Client: The target is a MarR family DNA-binding transcriptional regulator from Shimia: MIQHIKDDEPFFPTDLPPEMMAVVGAFALVRQMESHLDDGVFEIQLSKQERRMVMFLNPPRRMGAMADVMGALPSSVTAMADALQDRGLLRRERDPDDGRVWRLALTETGEAAREETIRRVSKKFREISALTPEEIDTFWKLATKALPIPVLAKLASEGKE

The starting nanobody, numbered sequentially along its chain, is: QVQLQESGGGLVQAGGSLRLSCAASGSTDSITHMGWYRQAPGKEREFVATIKDNGSTEYADSVKGRFTISRDNAKNTVYLQMNSLKPEDTAVYYCAVVALYSGRYAKIPVYWGQGTQVTVSS

Predicted starting complex, target first:
């Protein structure tokens, strides 16, 4: 909690409509989560963008698909993939649907890094938000429904049945 | 799990109209988004239109003003009214549906139809 706000000064604006408060609240929550993850001691240290790449590599993905889901320049994604490969966290493998094409996949160590991230993010979210399991279920569904289908299709399309 | 059945494609003259339908069956209670994509020969599949369960819509720039998406929630059916059709609208049109499932792990599957051919002749 910020200690420089006067006792009679409101911490949040008092005249915002619910839609604006939803935006402000969501933004504040994300910033709080990022701050705690940046300060955390991980067994496998990853930058914010490396953590995102590791999270999206289940299932394995082609390089172009990875750049799309991360919203990043292809050159940045390639450099990050090379660095993670050099650290033994990912590998390139042949695409089973087209043997001429390579895709990125997590190694066993990369999977461990992914699992550590999931565990820590989930725990920190419960601690920071203090939401019940039912409220968390409602929260993620509302947040996901608010996203446009092209975004959702990119997030899910690589996990075909 | 959700199964999708498209219909309404065919051959039409430039300037004409078609109406596509996509009926969803199976575990439909968790569907939030229904929409349409298209894929022309030699091109990537591209977004056309989407509609959420609250009626909110979004369109690709290339179809705004000509195409209208609508939804009958009671029938779990999405429609695409295509007017003022052009030869560049020729493509296989795919229905796409997003469902949100709760559980130990959240699931956000995207279901795709088999596609229906739309051919616009000059």
């Amino acid at each position: 909690m910020i200690q420089h706000i006067k006792d009679d000064e409101p911490f949040f604006p008092t005249d915002l409509p619910p839609e604006m408060m939803a935006v402000v609240g969501a933004f504040a929550l994300v910033r709080q989560m990022e701050s705690h993850l940046d300060d955390g001691v991980f067994e496998i240290q990853l930058s914010k963008q490396e953590r995102r790449m590791v999270m999206f590599l289940n299932p394995p993905r082609r390089m172009g698909a990875m750049a799309d889901v991360m919203g990043a320049l292809p050159s940045s994604v390639t450099a990050m993939a090379d660095a993670l490969q050099d650290r033994g966290l990912l590998r390139r493998e042949r695409d089973p649907d087209d043997g001429r094409v390579w895709r990125l996949a997590l190694t066993e160590t990369g999977e461990a890094a992914r699992e550590e991230t999931i565990r820590r993010v989930s725990k920190k979210f419960r601690e920071i938000s203090a939401l019940t399991p039912e409220e968390i279920d409602t929260f993620w569904k509302l947040a996901t429904k608010a996203l446009p289908i092209p975004v959702l299709a990119k997030l899910a399309s690589e996990g075909k049945e | 799990q959700v199964q999708l059945q498209e219909s309404g494609g065919g051959l039409v003259q430039a300037g004409g109209s078609l109406r596509l339908s996509c009926a969803a069956s199976g575990s439909t209670d968790s569907i939030t988004h229904m929409g349409w994509y298209r894929q022309a020969p030699g091109k990537e599949r591209e977004f056309v239109a989407t509609i959420k369960d609250n009626g909110s819509t979004e369109y690709a720039d290339s179809v705004k003003g000509r195409f209208t998406i609508s939804r009958d929630n009671a029938k779990n059916t999405v429609y695409l009214q295509m007017n003022s059709l052009k030869p560049e609208d020729t493509a296989v049109y795919y229905c796409a549906v997003v469902a949100l499932y709760s559980g130990r792990y959240a699931k956000i599957p995207v279901y795709w139809g088999q596609g229906t051919q739309v051919t616009v002749s000059s």

Consultant: Every structure here is a computed model of target and binder together, so the binding outcomes are predictions, not measurements.

Client: What does V110F do in the binder's CDR3?

Consultant: V110 only grazes the target's L152, A153 and A156. The variant is predicted to bind better and becomes the working design. F110 packs against all three and I149 too, so the larger ring probably covers a hydrophobic patch that valine hardly reaches.

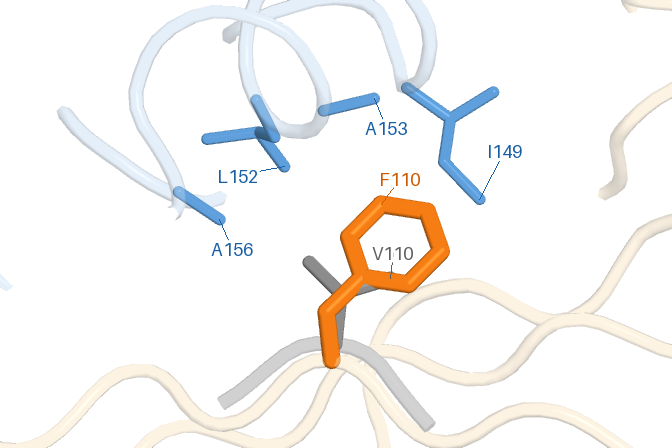
V110F beside target I149, L152, A153 and A156, with the old side chain gray, the new one orange and target residues blue. Each close-up shows one of several predicted models, with close polar atoms joined by dashes; the description keeps to bonds found in a majority of the models.

Client: What about H33Q in CDR1 with S102R in CDR3?

Consultant: H33 hydrogen-bonds to the target backbone at K145 and L147 and rests against K145, I149 and L152. S102 hydrogen-bonds to target D137 and K141. The pair is predicted to destabilize the complex severely, and we drop it. No reliable binding pose emerges. Two polar anchors change at once, and either could be responsible.

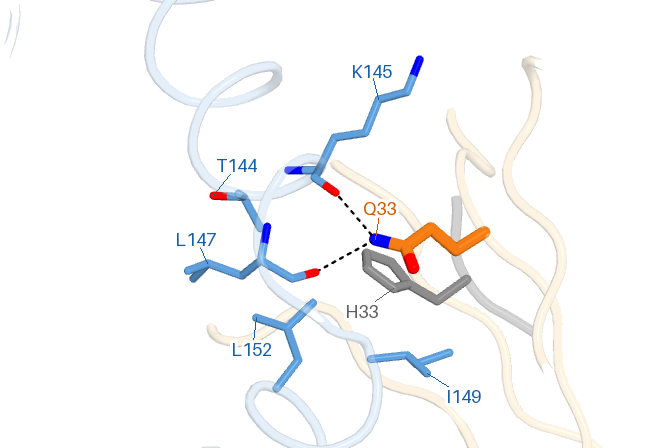
H33Q with target T144, K145, L147, I149 and L152.

Client: And D53I in CDR2 with Y101W in CDR3?

Consultant: D53 forms a salt bridge with target K145, while Y101 brushes W140 and K141. Predicted binding is far worse, so neither stays. I53 hardly meets K145, W101 remains marginal, and binder I108 comes off W140. Losing the charge pair is the likeliest cause, though the mutations are not separated.

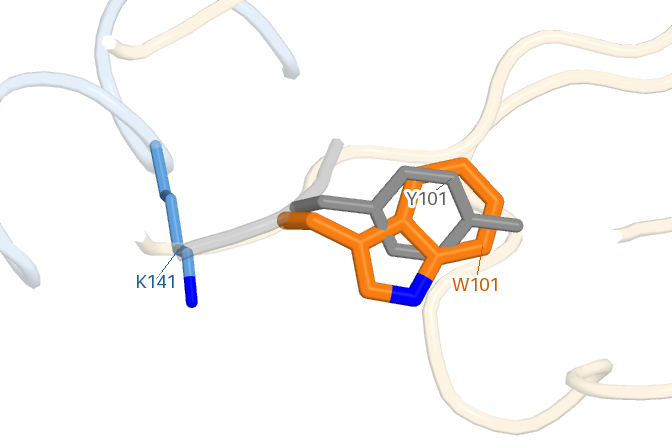
Y101W near target K141.

Client: How does E58G in CDR2 fare with P109I in CDR3?

Consultant: E58 skims target P148, and P109 has no lasting contact. Together they are predicted to stabilize the complex, and both join the working design. G58 makes no steady contact, and I109 lightly touches the target from A156 to G159. Binder I108 now packs against A156, and both I108 and F110 form backbone hydrogen bonds with S157. Binder T32, K52 and F110 give up contacts with K145, A146 and L152, respectively. Removing proline may let CDR3 pair with the target's tail like a strand, but E58G could contribute too.

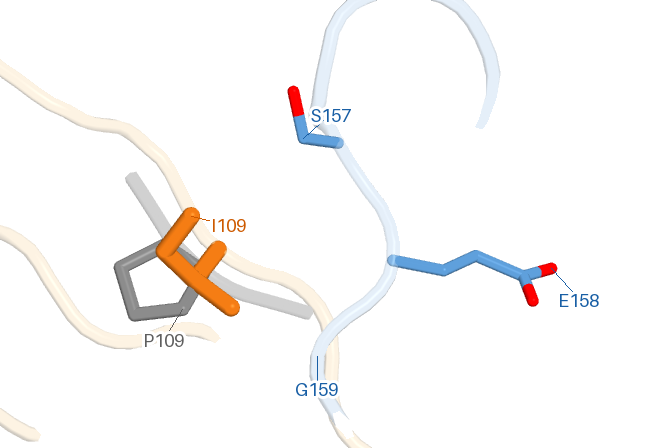
P109I alongside target S157, E158 and G159.

Client: Suppose CDR3 takes A106T and I109S.

Consultant: A106 sits against target W140, and I109 has those light tail contacts. This variant is predicted to bind much worse and is set aside. T106 still meets W140 and framework Y37 gains target I149, but S109 lets go of the tail. The contacts hardly explain so large a drop. Serine may support the extended backbone less well, or threonine may crowd W140.

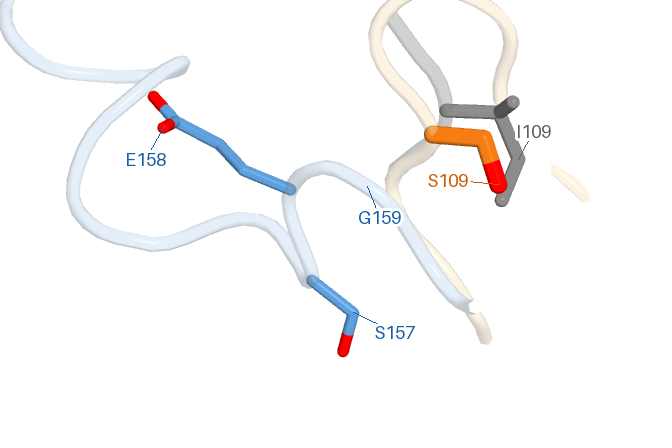
I109S alongside target S157, E158 and G159.

Client: What happens with L100W in CDR3?

Consultant: L100 nestles against W140, K141 and T144 on a target helix. Tryptophan is predicted to destabilize the complex, so leucine stays. W100 packs against W140, K141 and K145 and hydrogen-bonds to T144, while target L152 trades binder H33 for I108. The bulky ring probably disturbs the neighboring fit more than its new contacts repay.

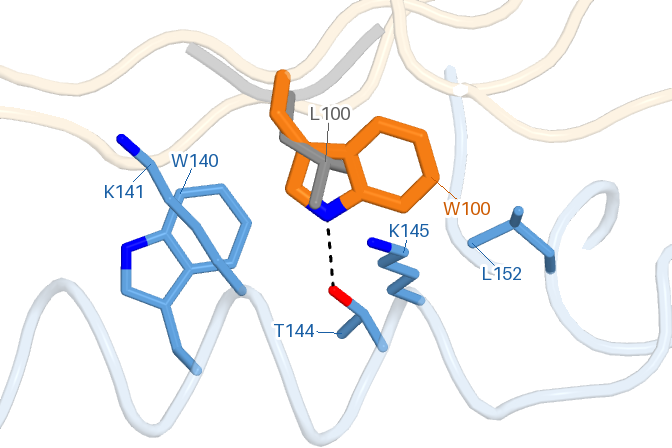
L100W among target W140, K141, T144, K145 and L152.

Client: And Y111V, further along CDR3?

Consultant: In the working design, Y111 lies against target G159. The prediction is for worse binding, and we keep tyrosine. V111 holds no steady contact. Although binder T32 regains K145, the backbone bonds from I108 and F110 to S157, and from F110 to G159, disappear. The flat ring seems to hold the tail in position for that pairing.

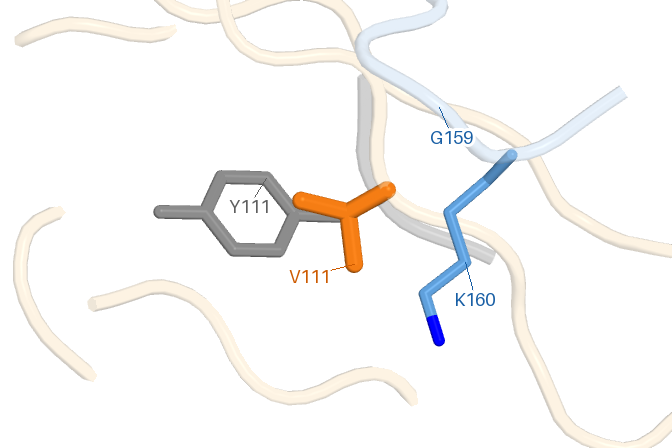
Y111V near target G159 and K160.

Client: What about L100F with Y101N?

Consultant: L100 has its W140, K141 and T144 contacts, and Y101 just grazes W140. This pair is predicted to bind worse and is not kept. F100 retains those contacts and adds K145, N101 stays peripheral, and framework W112 gains target E158. The contacts show no obvious cause. An aromatic ring may fit less well than leucine, though Y101N could also matter.

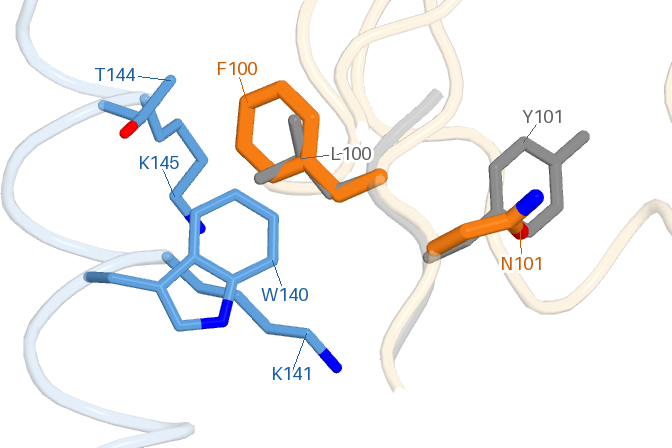
L100F and Y101N with target W140, K141, T144 and K145.

Client: Does D29S in CDR1 change anything?

Consultant: D29 has no stable contact with the target. Predicted binding is about the same, so the working design stands. S29 makes none either, suggesting that this charge matters little to the interface.

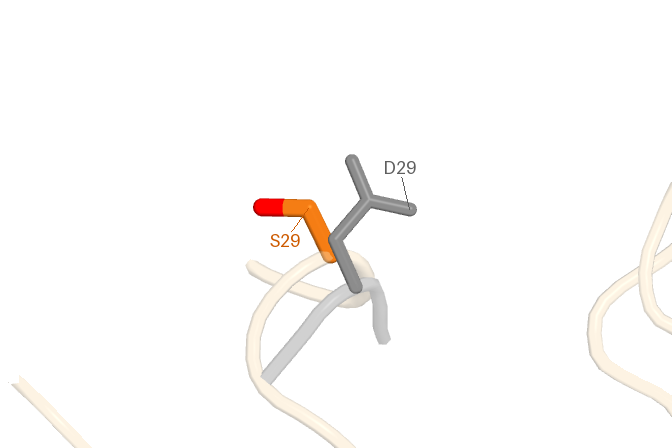
D29S, with no target residue near enough to draw.

Client: How about L100P with I108Y in CDR3?

Consultant: L100 sits on the target helix, while I108 packs against T144 and A156 and pairs its backbone with S157. The combination is predicted to destabilize the complex greatly, and we discard it. P100 loses T144. Y108 keeps T144 and S157, leaves A156, reaches W140 and L152, and hydrogen-bonds to the K141 backbone. At target K145, binder T32 gains contact but K52 loses its hydrogen bond. Proline may distort the loop, or tyrosine may overfill the space.

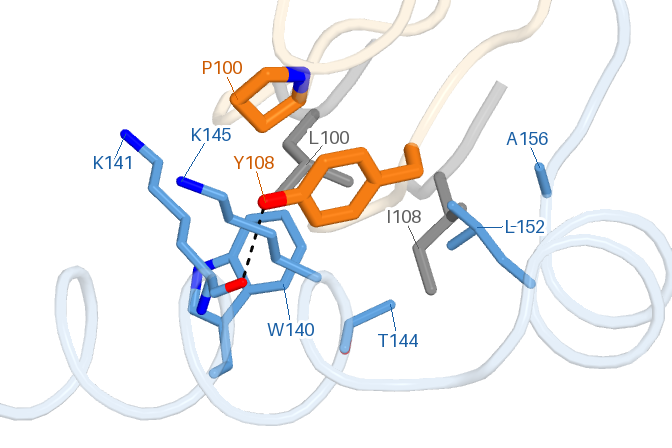
I108Y and L100P with target W140, K141, T144, K145, L152 and A156.

Client: And L100Y with S102R?

Consultant: L100 and S102 together grip the target helix from D137 to T144. The variant is predicted to bind far worse and is left behind. The model finds no dependable pose. Two larger side chains may crowd the helix, and arginine could repel K141.

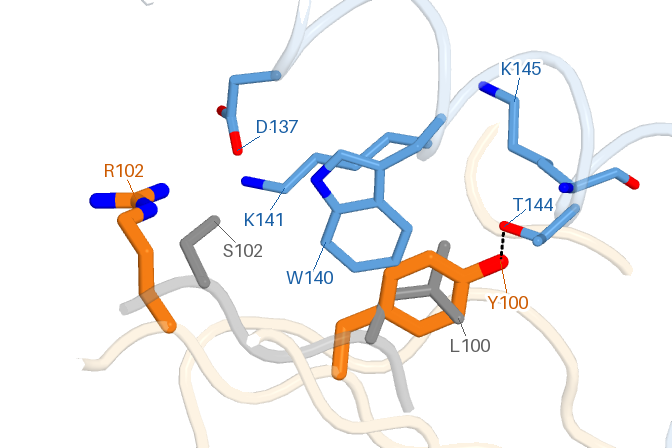
L100Y and S102R with target D137, W140, K141, T144 and K145.

Client: What does Y101F do alone?

Consultant: Y101 only brushes target W140. The predicted stability of the complex is essentially unchanged, and tyrosine stays. F101 makes the same faint contact, so the hydroxyl appears dispensable.

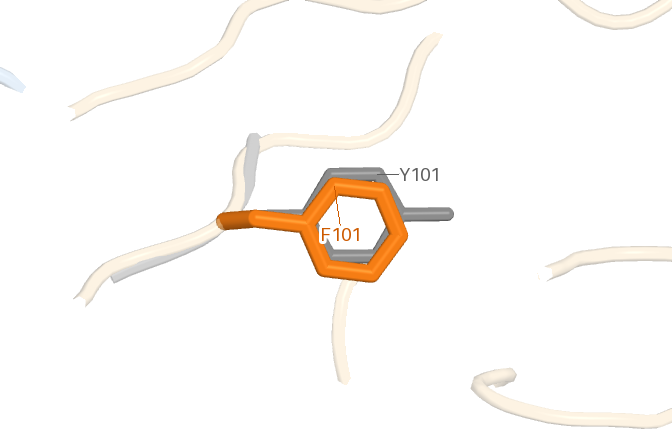
Y101F, with no target residue close enough to show.

Client: Suppose we combine L100G and A106K.

Consultant: Both original residues rest on target W140, and L100 also covers K141 and T144. Predicted binding is much worse, so we keep neither. No trustworthy pose results. Glycine removes a hydrophobic side chain while lysine puts a long, charged one where alanine fit, and either could spoil the packing.

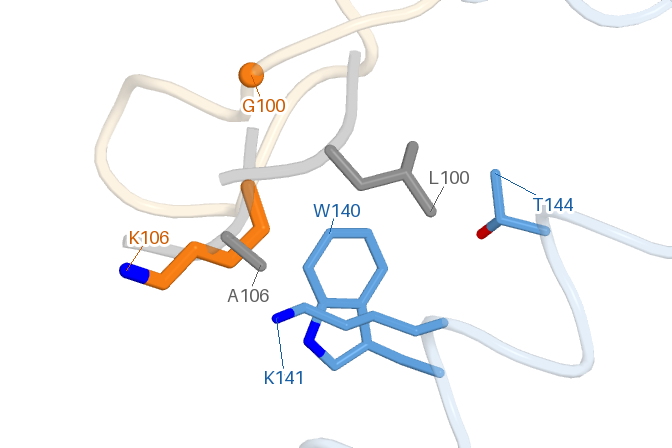
L100G and A106K laid onto the earlier design's pose, with target W140, K141 and T144.

Client: What about S30G in CDR1 with I108V?

Consultant: S30 has no steady contact, while I108 meets target T144, A156 and S157. The pair is predicted to stabilize the complex, and both enter the working design. G30 stays clear of the target. V108 keeps all three contacts and adds W140, while binder T32 regains K145 and F110 regains L152. The smaller branched side chain may let CDR3 settle more snugly, although S30G could help by relaxing CDR1.

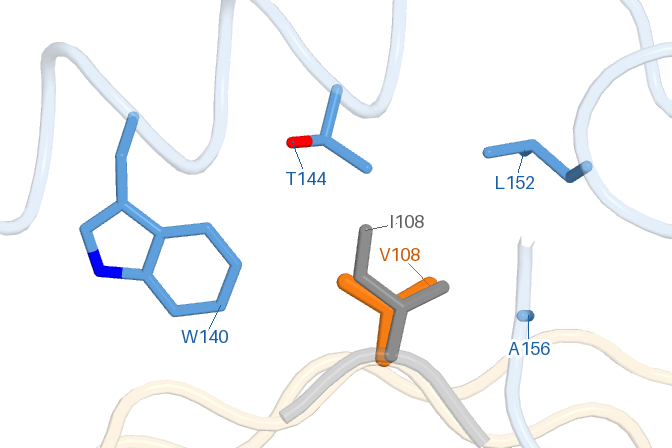
I108V with target W140, T144, L152 and A156.

Client: And S102R with Y111R?

Consultant: S102 hydrogen-bonds to target D137 and K141, and Y111 covers G159. This variant is predicted to bind far worse, so the working design stands. R102 touches D137 without either hydrogen bond, and R111 has no lasting contact. Binder V108 loses its backbone bond to S157, and F110 loses L152 and its bond to G159. Both ends of the CDR3 interface seem to loosen. S102R never appears alone, so its share is uncertain.

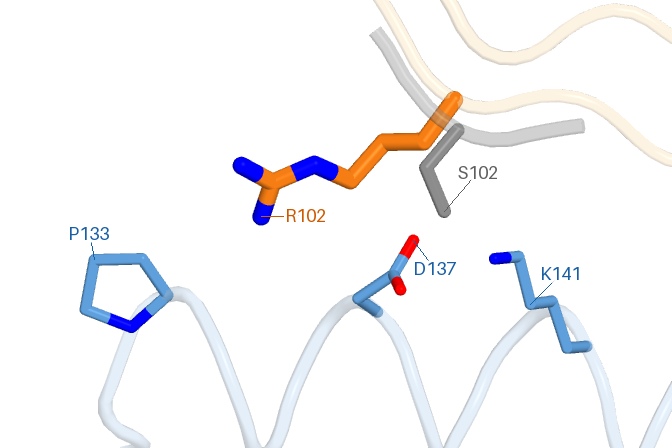
S102R near target P133, D137 and K141.

Client: Which design is best overall?

Consultant: The one carrying S30G, E58G, I108V, P109I and V110F. It is predicted to bind far better than the start, with moderate confidence in the modeled interface. Its sequence is: QVQLQESGGGLVQAGGSLRLSCAASGSTDGITHMGWYRQAPGKEREFVATIKDNGSTGYADSVKGRFTISRDNAKNTVYLQMNSLKPEDTAVYYCAVVALYSGRYAKVIFYWGQGTQVTVSS

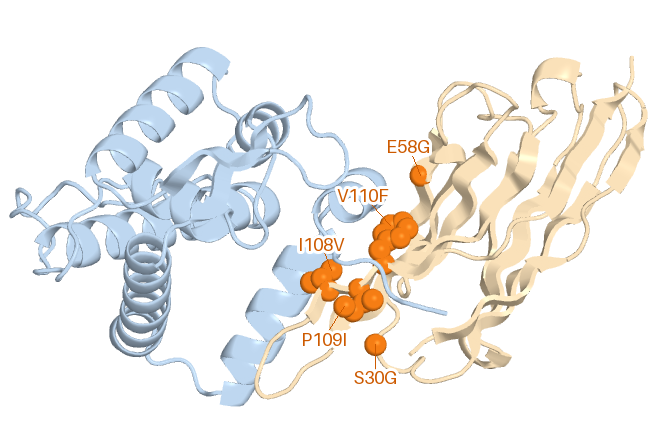
The whole final complex, with the target pale blue, the binder pale orange and side chains that differ from the start as orange spheres.

Client: So what does this target want from a binder?

Consultant: The predictions favor hydrophobic cover for the target's I149, L152 and A153, with phenylalanine at binder position 110 and F47, T50 and V98 around I149. Against target W140 and T144, they favor compact nonpolar side chains: L100, A106 and V108. The best model also keeps its polar anchors, with binder H33 and K52 bonding to the backbone at K145, D53 pairing with that lysine's charge, and S102 bonding to D137 and K141. Along the target's S157 to G159 tail, they favor backbone pairing through binder positions 108 and 110, with isoleucine at 109 and tyrosine at 111.

They argue against tryptophan at 100 and valine at 111. With less certainty, since the mutations come in pairs, they also disfavor other replacements for L100, arginine at 102, larger residues at 106 or 108, and losing H33 or D53. D29S and Y101F make little predicted difference.